Biochemist: The target is a DsrE family peroxiredoxin from the TACK group.

Target sequence: MADKIAFLATMPPADTPRISTMLGYALAALSMGFDVLIFWTLDGAHVVKKKVFEKLDKEIQSRFKQIMEMGGKMWLCSSAAATFNIKEDEVVEGVKIMGIASFYEYAADSKITLSW

Starting binder: SDEEEEMEERLKEILEEVKEEKEKSDGNPVVILYDADPNMTKEETEKQLEEIKEALKENGGYDVVVIEFDSDMMFILLQMLAKS

Modelled complex:
């Protein structure tokens, strides 16, 4: 059973250096055998909207997709989705809308939880 | 290297602080390691931390403890966790 690391992603789409850095560390964790969750909330919810995501740097898009291909989980906070009126069909494919209680269940079982 | 050993000792201190904070809480605390933006002032950092804490508390009243760390140490942290 792989050890878990949780990432709380709060930075807006314009903060590309921090987004790129976080995704790089998530990839490193996956490469080292950790299970990974990235929970997109607050302004980070906008990153996983299809129309926003497709305009991000191609390297960010590639890292995002590679994380999911390696088994990493990408969740959009349901409260943030409701606040910003983000419909399920507007979200990047592979991203699940999940509540904060689900995040806490994952984080409680994780080795560490990080906020970005 | 001496720098790597120093980072490992700092990370051990951070992980001990996490343990101590959990011992102070009655609930199911979530301890979050926070990477502060070096371009932000101390006041801006404190405001961002409060926004994160409030967002997390809105959905259930979980205890949230935030410990600052430098993400430059992230690779060493991952190596330490992989060994434990």
């Amino acid at each position: 059973m792989a050890d878990k690391i949780a990432f709380l992603a709060t930075m807006p789409p314009a903060d590309t250096p921090r987004i790129s850095t976080m995704l790089g560390y998530a990839l490193a964790a996956l490469s080292m055998g950790f299970d990974v969750l990235i929970f997109w909330t607050l302004d980070g919810a906008h990153v996983v909207k299809k129309k926003v995501f497709e305009k991000l740097d191609k390297e960010i898009q590639s890292r995002f997709k590679q994380i999911m291909e390696m088994g990493g989980k990408m969740w959009l906070c349901s409260s943030a989705a409701a606040t910003f009126n983000i419909k399920e069909d507007e979200v990047v494919e592979g991203v699940k809308i999940m509540g904060i209680a689900s995040f806490y269940e994952y984080a409680a079982d994780s080795k560490i939880t990080l906020s970005w | 290297s001496d720098e790597e050993e120093e980072m490992e000792e700092r990370l051990k201190e951070i992980l001990e602080e996490v343990k101590e904070e959990k011992e102070k809480s009655d609930g199911n605390p979530v301890v979050i390691l926070y990477d502060a933006d070096p371009n932000m002032t101390k006041e801006e950092t404190e405001k961002q931390l409060e926004e994160i804490k409030e967002a997390l508390k809105e959905n259930g009243g979980y205890d949230v403890v935030v410990i600052e760390f430098d993400s430059d140490m992230m690779f060493i942290l991952l190596q330490m966790l992989a060994k434990s």

Structural biologist: All structures and effects on binding here are a model's informed guesses, and none is measured.

Biochemist: The first variant has serine in place of both Val31 and Ile32 on the binder's first strand. Val31 grazes target Thr113, and Ile32 rests on target Leu114 and Ser115. How is binding affected?

Structural biologist: Very negatively, in the prediction, and no reliable pose emerges. Serine probably gives up both nonpolar surface and the strand preference of branched side chains. The starting design remains the parent, the best so far.

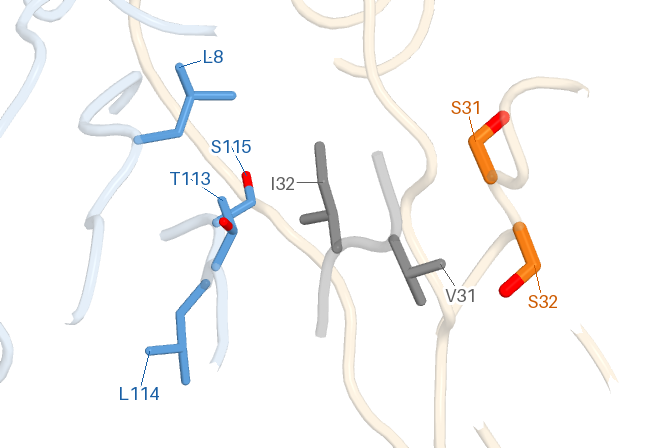
Serine in place of Val31 and Ile32, overlaid on the parent's pose near target Thr113, Leu114 and Ser115, with old side chains gray, new ones orange and target residues blue. Each close-up shows one of several predicted models, with close polar atoms joined by dashes; some don't hold up in repeat predictions, and the text doesn't count them.

Biochemist: Take lysine in place of Asn59, histidine in place of Leu81 and aspartate in place of Ser84. On the target, Asn59 touches Ile100, Leu81 meets Phe34, Lys111 and Ile112, and Ser84 hydrogen-bonds to Lys111. Is binding better?

Structural biologist: No, it's predicted to be worse, with an uncertain pose. Histidine may be too polar for that mostly greasy patch, but any of the three could be responsible.

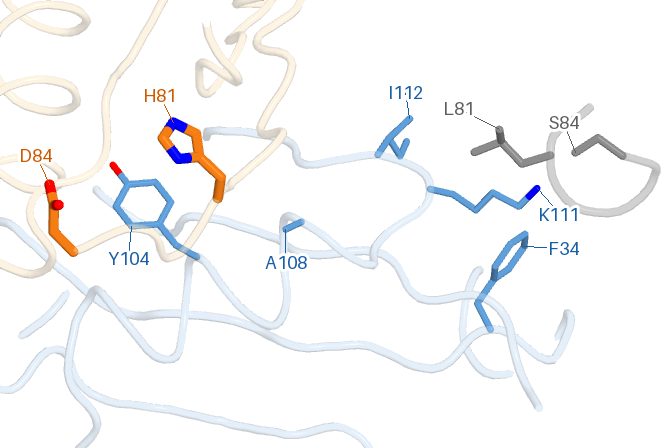
Histidine in place of Leu81 and aspartate in place of Ser84, overlaid on the parent's pose near target Phe34, Lys111 and Ile112.

Biochemist: Leu56, in the binder's second helix, contacts target Leu8, Phe103 and Tyr104. With isoleucine in its place, would the binder hold more firmly?

Structural biologist: No, less firmly, the model suggests. Isoleucine only skims target Leu8 and Ile100. The two are equal in size, so branching nearer the backbone probably spoils the fit.

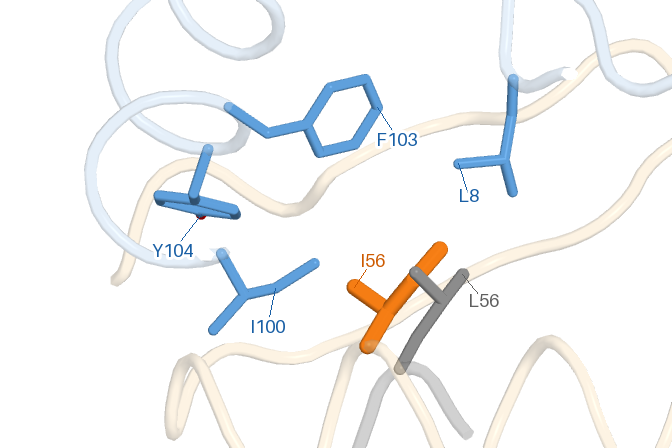
Isoleucine in place of Leu56, with target Leu8, Ile100, Phe103 and Tyr104.

Biochemist: What about threonine in place of Asp37, glutamate in place of Asp72 and phenylalanine in place of Leu78? The aspartates brush target Arg18 and Tyr25 respectively, while Leu78 lies against target Ala28, Ala29, Met32 and Phe34.

Structural biologist: Predicted binding falls sharply, with no dependable pose. A rigid ring may crowd Leu78's site, though that edit isn't tested alone.

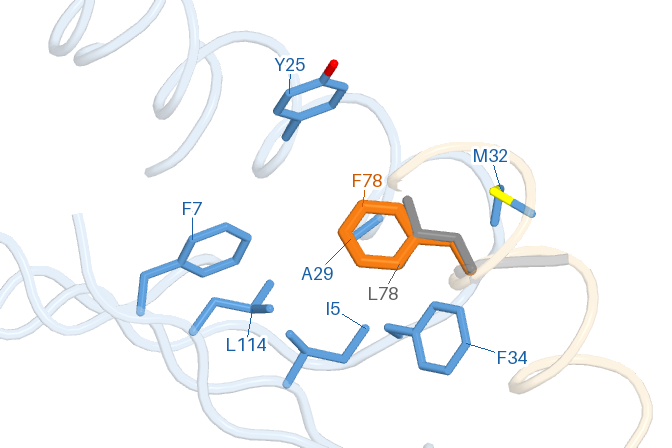
Phenylalanine in place of Leu78, with target Tyr25, Ala29, Met32 and Phe34.

Biochemist: Binder Leu33 touches target Ile112 and Leu114, and its backbone pairs with target Thr113 and Ser115. Phe75 barely reaches target Tyr25. Is binding better with serine in place of Leu33 and methionine in place of Phe75?

Structural biologist: It's predicted to be far worse, and the binder can't be placed with confidence. Serine could still make backbone bonds, so I suspect the lost nonpolar cover beside the paired strands.

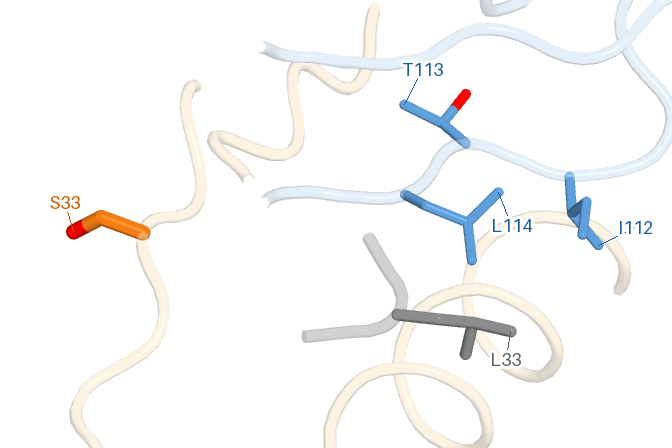
Serine in place of Leu33, overlaid on the parent's pose near target Ile112, Thr113 and Leu114.

Biochemist: Ile52 lightly touches target Leu8, Thr10, Leu42 and Ser115, and Ala55 rests on target Leu42. Would threonine in place of Ile52 and phenylalanine in place of Ala55 give a firmer hold?

Structural biologist: Yes, a far firmer one in the model, and this becomes the parent. Thr52 settles against target Leu42, while Phe55 spans target Leu42, Cys77, Ser79, Ala80 and Ile100. The ring seems to fill a hollow that alanine leaves empty, though threonine may contribute too.

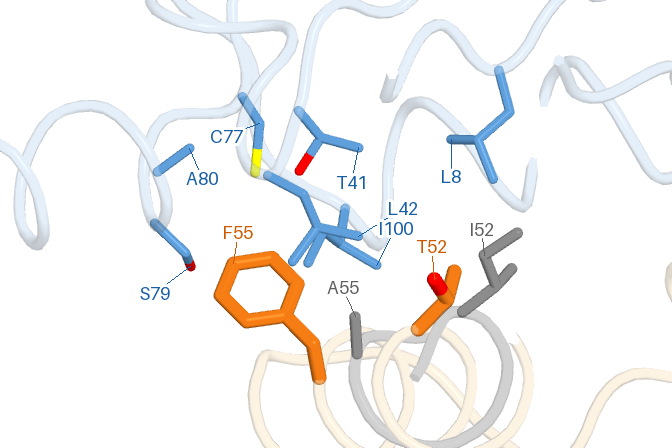
Threonine in place of Ile52 and phenylalanine in place of Ala55, with target Leu42, Cys77, Ser79, Ala80 and Ile100.

Biochemist: Now histidine in place of Tyr34, arginine in place of Tyr62 and valine in place of Met74. On the target, Tyr34 touches Ser115, Tyr62 touches Tyr104, and Met74 reaches Phe7, Tyr25 and Leu114. How does binding respond?

Structural biologist: Positively, by prediction, so all three carry forward. His34 hydrogen-bonds to target Ser115, both it and Val74 meet target Trp116, and Arg62 keeps the contact with target Tyr104. Closer engagement of the target's last residues may explain it, but no single edit can take the credit.

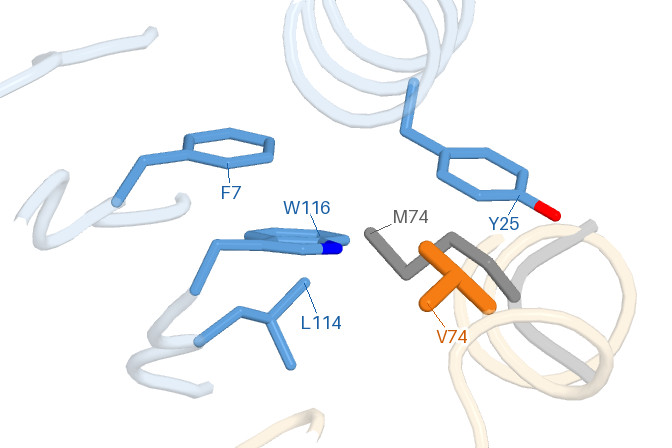
Valine in place of Met74, with target Phe7, Tyr25, Leu114 and Trp116.

Biochemist: Val74, in the binder's third helix, sits against target Tyr25, Leu114 and Trp116. Is binding better with leucine in its place?

Structural biologist: No, computed binding is worse. Leucine touches the same three residues, so those contacts don't explain it. Binder Val18 loses target Ile112, perhaps because the extra bulk shifts the binder.

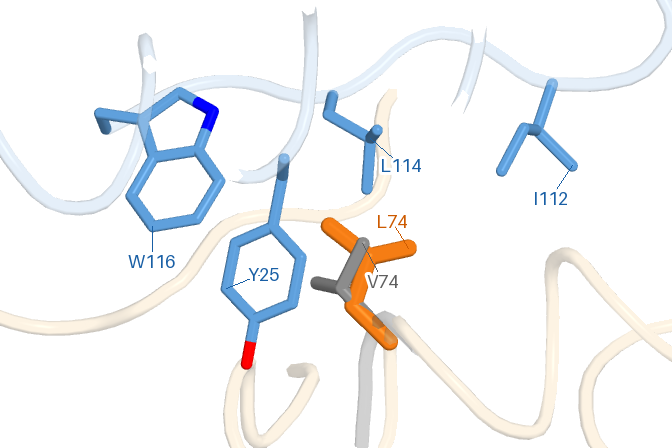
Leucine in place of Val74, with target Tyr25, Leu114 and Trp116.

Biochemist: Suppose the binder had alanine in place of Val18, methionine in place of Leu56 and phenylalanine in place of Gly60. On the target, Val18 touches Ile112, Leu56 now leans on Ile100, and Gly60 skims Ile100 and Ala101. Would it hold more firmly?

Structural biologist: No, much less firmly, as modelled. Met56 adds target Phe103 and Phe60 meets target Ala101 and Tyr104, but Ala18 loses its contact and Phe55 leaves target Ser79 and Ala80. New bulk may lever the helix away from its hollow.

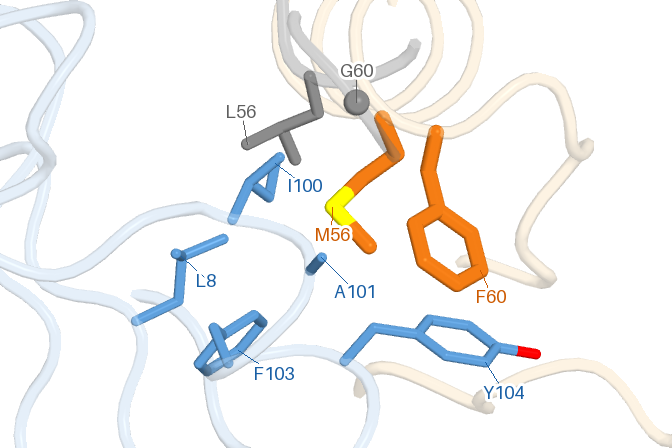
Methionine in place of Leu56 and phenylalanine in place of Gly60, with target Ile100, Ala101, Phe103 and Tyr104.

Biochemist: Phe55 occupies that hollow, Leu56 adjoins target Ile100, and Ser84 now grazes target Lys111. What is the effect of tyrosine in place of Phe55, glutamate in place of Leu56 and isoleucine in place of Ser84?

Structural biologist: Strongly negative, the model says. Tyr55 has no lasting contact, and Glu56 and Ile84 hardly touch the target. A hydroxyl and a charge probably suit the nonpolar patch around target Ile100 poorly.

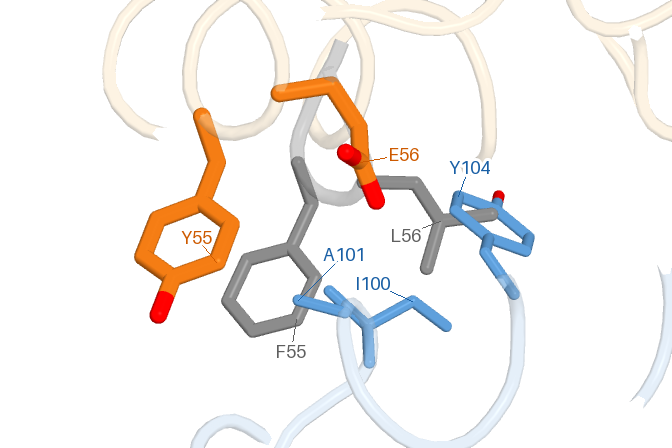
Tyrosine in place of Phe55 and glutamate in place of Leu56, with the parent overlaid on the new pose near target Ile100, Ala101 and Tyr104.

Biochemist: Binder Asp35 forms a salt bridge with target Arg18, bonds through its backbone to target Arg18 and Ser115, and touches target Trp116. Is binding better with alanine in its place?

Structural biologist: Better, yes, in the prediction, and this is the new parent. The salt bridge goes, but the backbone bonds and tryptophan contact stay. Stripping water from a carboxylate here may cost more than the bridge repays.

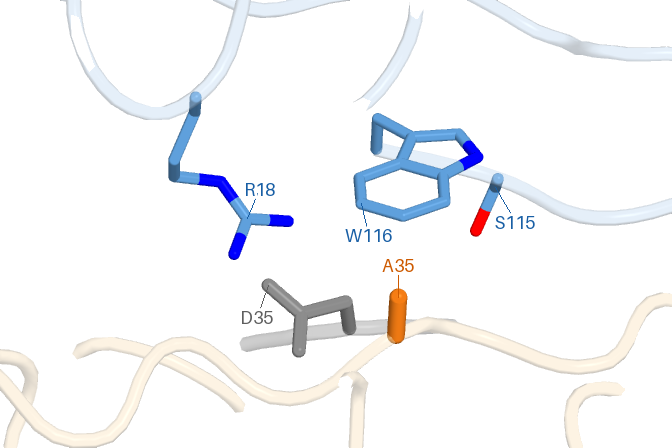
Alanine in place of Asp35, with target Arg18, Ser115 and Trp116.

Biochemist: Lys57 and Gly60 both brush target Tyr104, and Gly60 also brushes target Ile100. Would serine in place of Lys57 and arginine in place of Gly60 tighten the hold?

Structural biologist: No, the expected hold is far weaker. Ser57 remains marginal, Arg60 finds no steady partner, and Phe55 loses target Ala80. Glycine may permit a turn at the helix end that larger residues disturb.

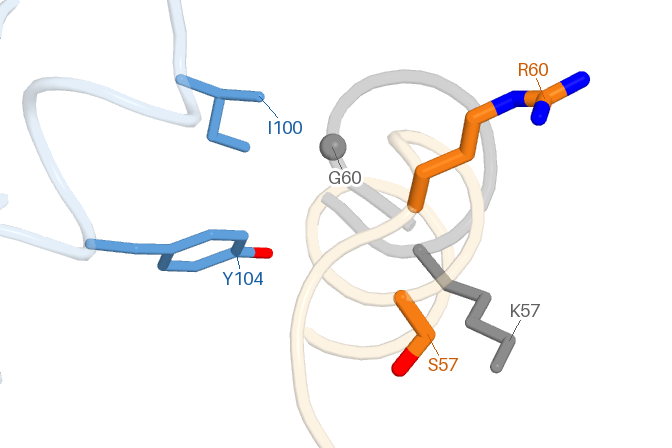
Serine in place of Lys57 and arginine in place of Gly60, with target Ile100 and Tyr104.

Biochemist: Ala35 lies by target Arg18, Ser115 and Trp116, and Glu51 just reaches target Leu42. How is binding affected by glutamate in place of Ala35 and methionine in place of Glu51?

Structural biologist: Very negatively, by the model's estimate. Glu35 restores the salt bridge to target Arg18, and Met51 makes no stable contact. That fits a penalty for an acid at 35, though methionine could share the blame.

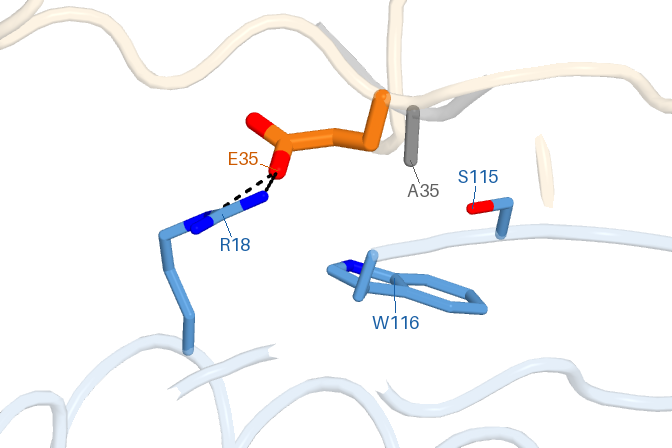
Glutamate in place of Ala35, with target Arg18, Ser115 and Trp116.

Biochemist: Phe55 touches target Leu42, Cys77, Ser79, Ala80 and Ile100. Is binding better with aspartate in its place, and nothing else changed?

Structural biologist: No, it's predicted to be much worse. Of those partners, only Leu42 remains. This isolates the position, which appears to need a large nonpolar side chain.

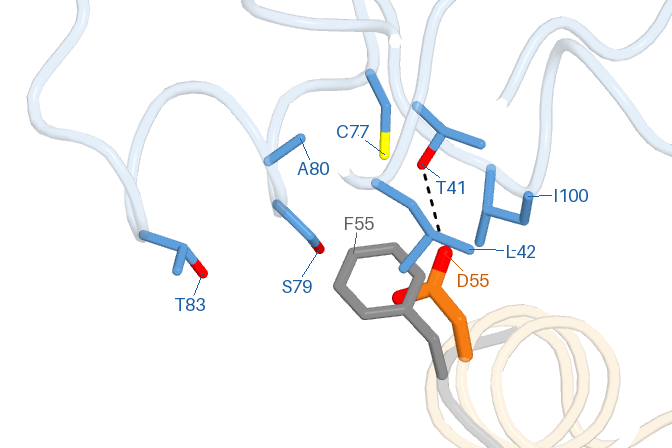
Aspartate in place of Phe55, with target Leu42, Cys77, Ser79, Ala80 and Ile100.

Biochemist: Lys22 grazes target Ser110, and Leu78 now nestles among target Ile5, Ala29 and Met32. With glutamine in place of each, would the binder hold more firmly?

Structural biologist: No, far less firmly, according to the model. Gln22 loses touch. Gln78 keeps target Met32 and hydrogen-bonds to target Tyr25's backbone, which probably can't replace the lost hydrophobic packing.

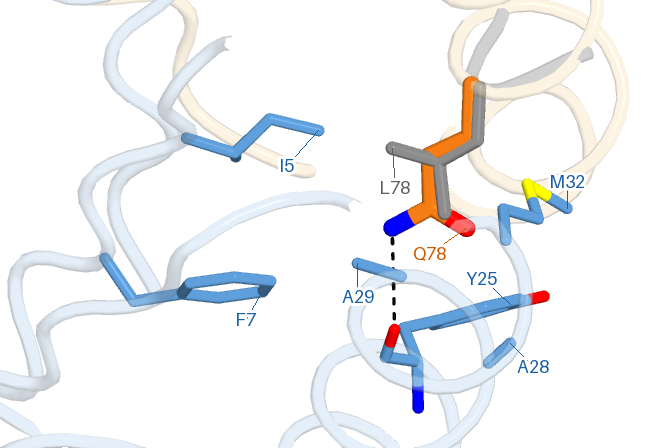
Glutamine in place of Leu78, with target Ile5, Tyr25, Ala29 and Met32.

Biochemist: Consider glutamate in place of Ala35, histidine in place of Asn59 and methionine in place of Asp72. On the target, Ala35's backbone bonds to Arg18 and Ser115, Asn59 touches Ser79, and Asp72 skims Tyr25. What happens to binding?

Structural biologist: It drops steeply in the prediction. Glu35 gains the salt bridge but loses the backbone bond to target Arg18, while the other two keep their partners. Glutamate is again the suspect, and again isn't isolated.

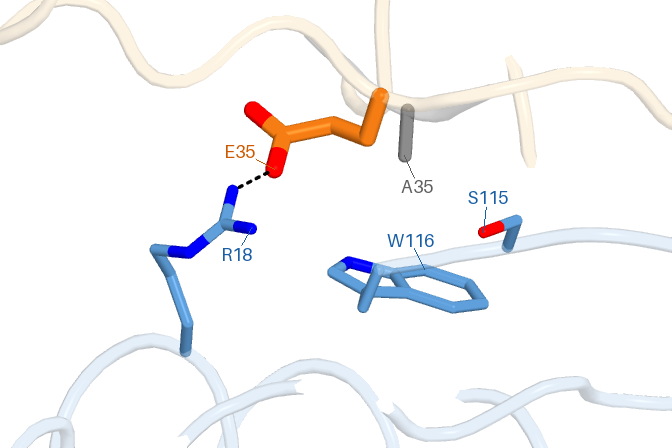
Glutamate in place of Ala35, with target Arg18, Ser115 and Trp116.

Biochemist: On the target, Asn59 meets Ser79, Val74 meets Tyr25 and Trp116, and Leu78 meets Ile5, Ala29 and Met32. Is binding better with tyrosine in place of Asn59, tryptophan in place of Val74 and isoleucine in place of Leu78?

Structural biologist: No, modelled binding is worse. Tyr59 keeps its partner. Trp74 adds target Ile5, Phe7 and Leu114 but leaves Trp116, and Ile78 loses target Ala29. The big ring may push the helix off its seat.

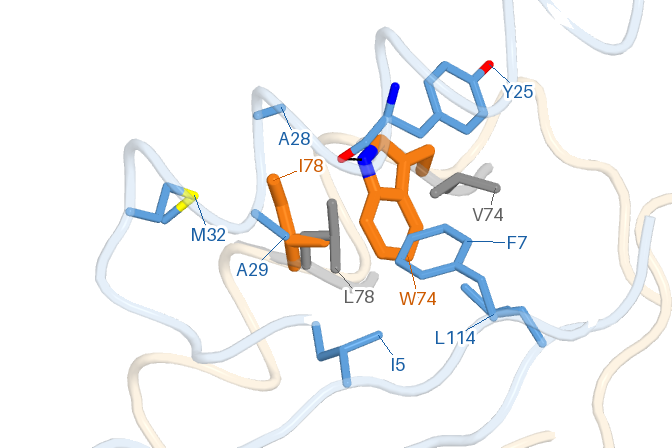
Tryptophan in place of Val74 and isoleucine in place of Leu78, with target Ile5, Phe7, Tyr25, Met32 and Leu114.

Biochemist: Phe55 fills its hollow, Leu56 touches target Ile100, and Arg62 lies on target Tyr104. Would tyrosine in place of both Phe55 and Leu56, with methionine in place of Arg62, hold more firmly?

Structural biologist: No, the predicted hold is weaker. Tyr56 and Met62 gain neighbors. Tyr55 hydrogen-bonds to target Ala80's backbone but otherwise keeps only target Leu42, so its hydroxyl may stop the ring from seating.

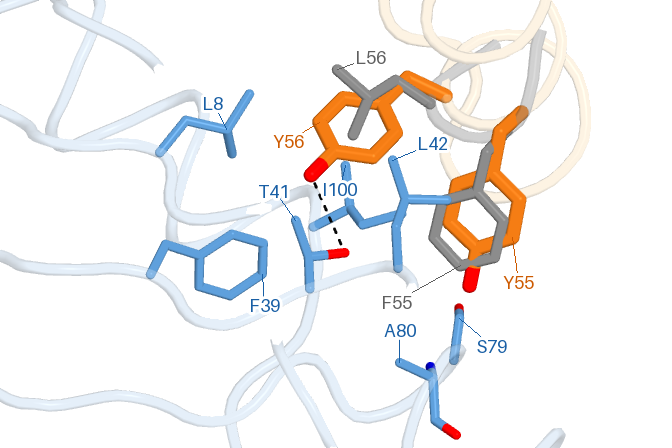
Tyrosine in place of Phe55 and Leu56, with target Leu8, Thr41, Leu42, Ala80 and Ile100.

Biochemist: Val74 rests on target Tyr25 and Trp116. How is binding affected by asparagine in its place?

Structural biologist: Very negatively, as computed. Asparagine keeps only Tyr25. It is close to valine in size, so polarity is the likely problem.

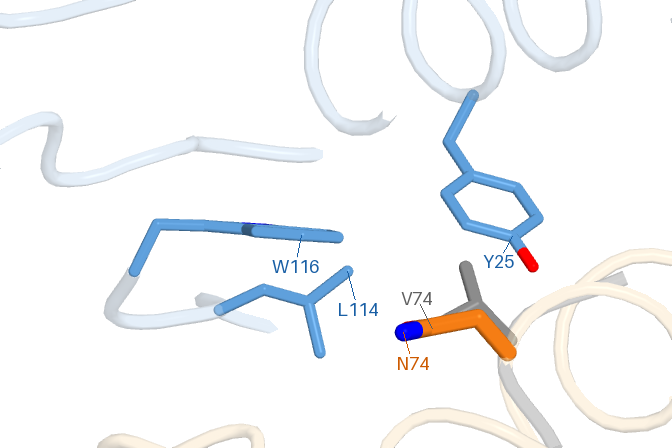
Asparagine in place of Val74, with target Tyr25, Leu114 and Trp116.

Biochemist: Which design is best overall?

Structural biologist: The parent carrying His34, Ala35, Thr52, Phe55, Arg62 and Val74. Its predicted binding is far better than the start's, and its interface is confidently modelled.

Final binder: SDEEEEMEERLKEILEEVKEEKEKSDGNPVVILHAADPNMTKEETEKQLEETKEFLKENGGRDVVVIEFDSDMVFILLQMLAKS

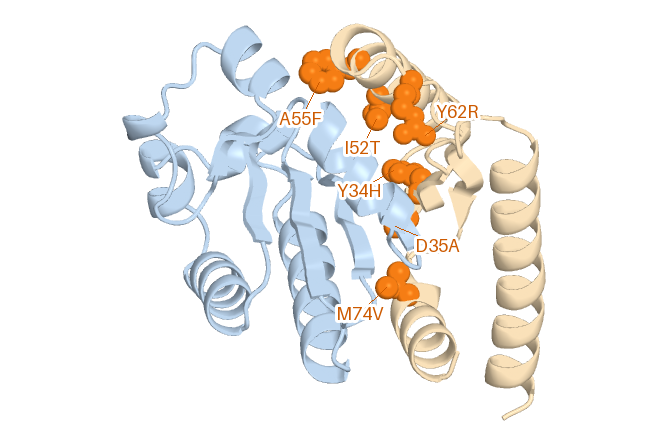
The final complex, with the target pale blue, the binder pale orange and side chains that differ from the start as orange spheres.

Biochemist: So what does this target want from a binder?

Structural biologist: The predictions favor a strand paired with target Thr113 and Ser115, carrying nonpolar Ile32 and Leu33, with small, neutral alanine at 35. In the binder's second helix, they favor phenylalanine at 55, in the hollow by target Leu42 and Ile100, and leucine at 56. In the third, they favor compact valine at 74, against target Tyr25 and Trp116, and leucines at 78 and 81, near target Met32 and Phe34.

They disfavor aspartate at 55, asparagine or leucine at 74, and isoleucine at 56. Less certainly, since the edits come in groups, they argue against glutamate at 35, tyrosine at 55, bulk at 60 and polar residues at 32, 33, 78 or 81. A snug nonpolar fit seems to matter more here than an extra salt bridge or more contacts.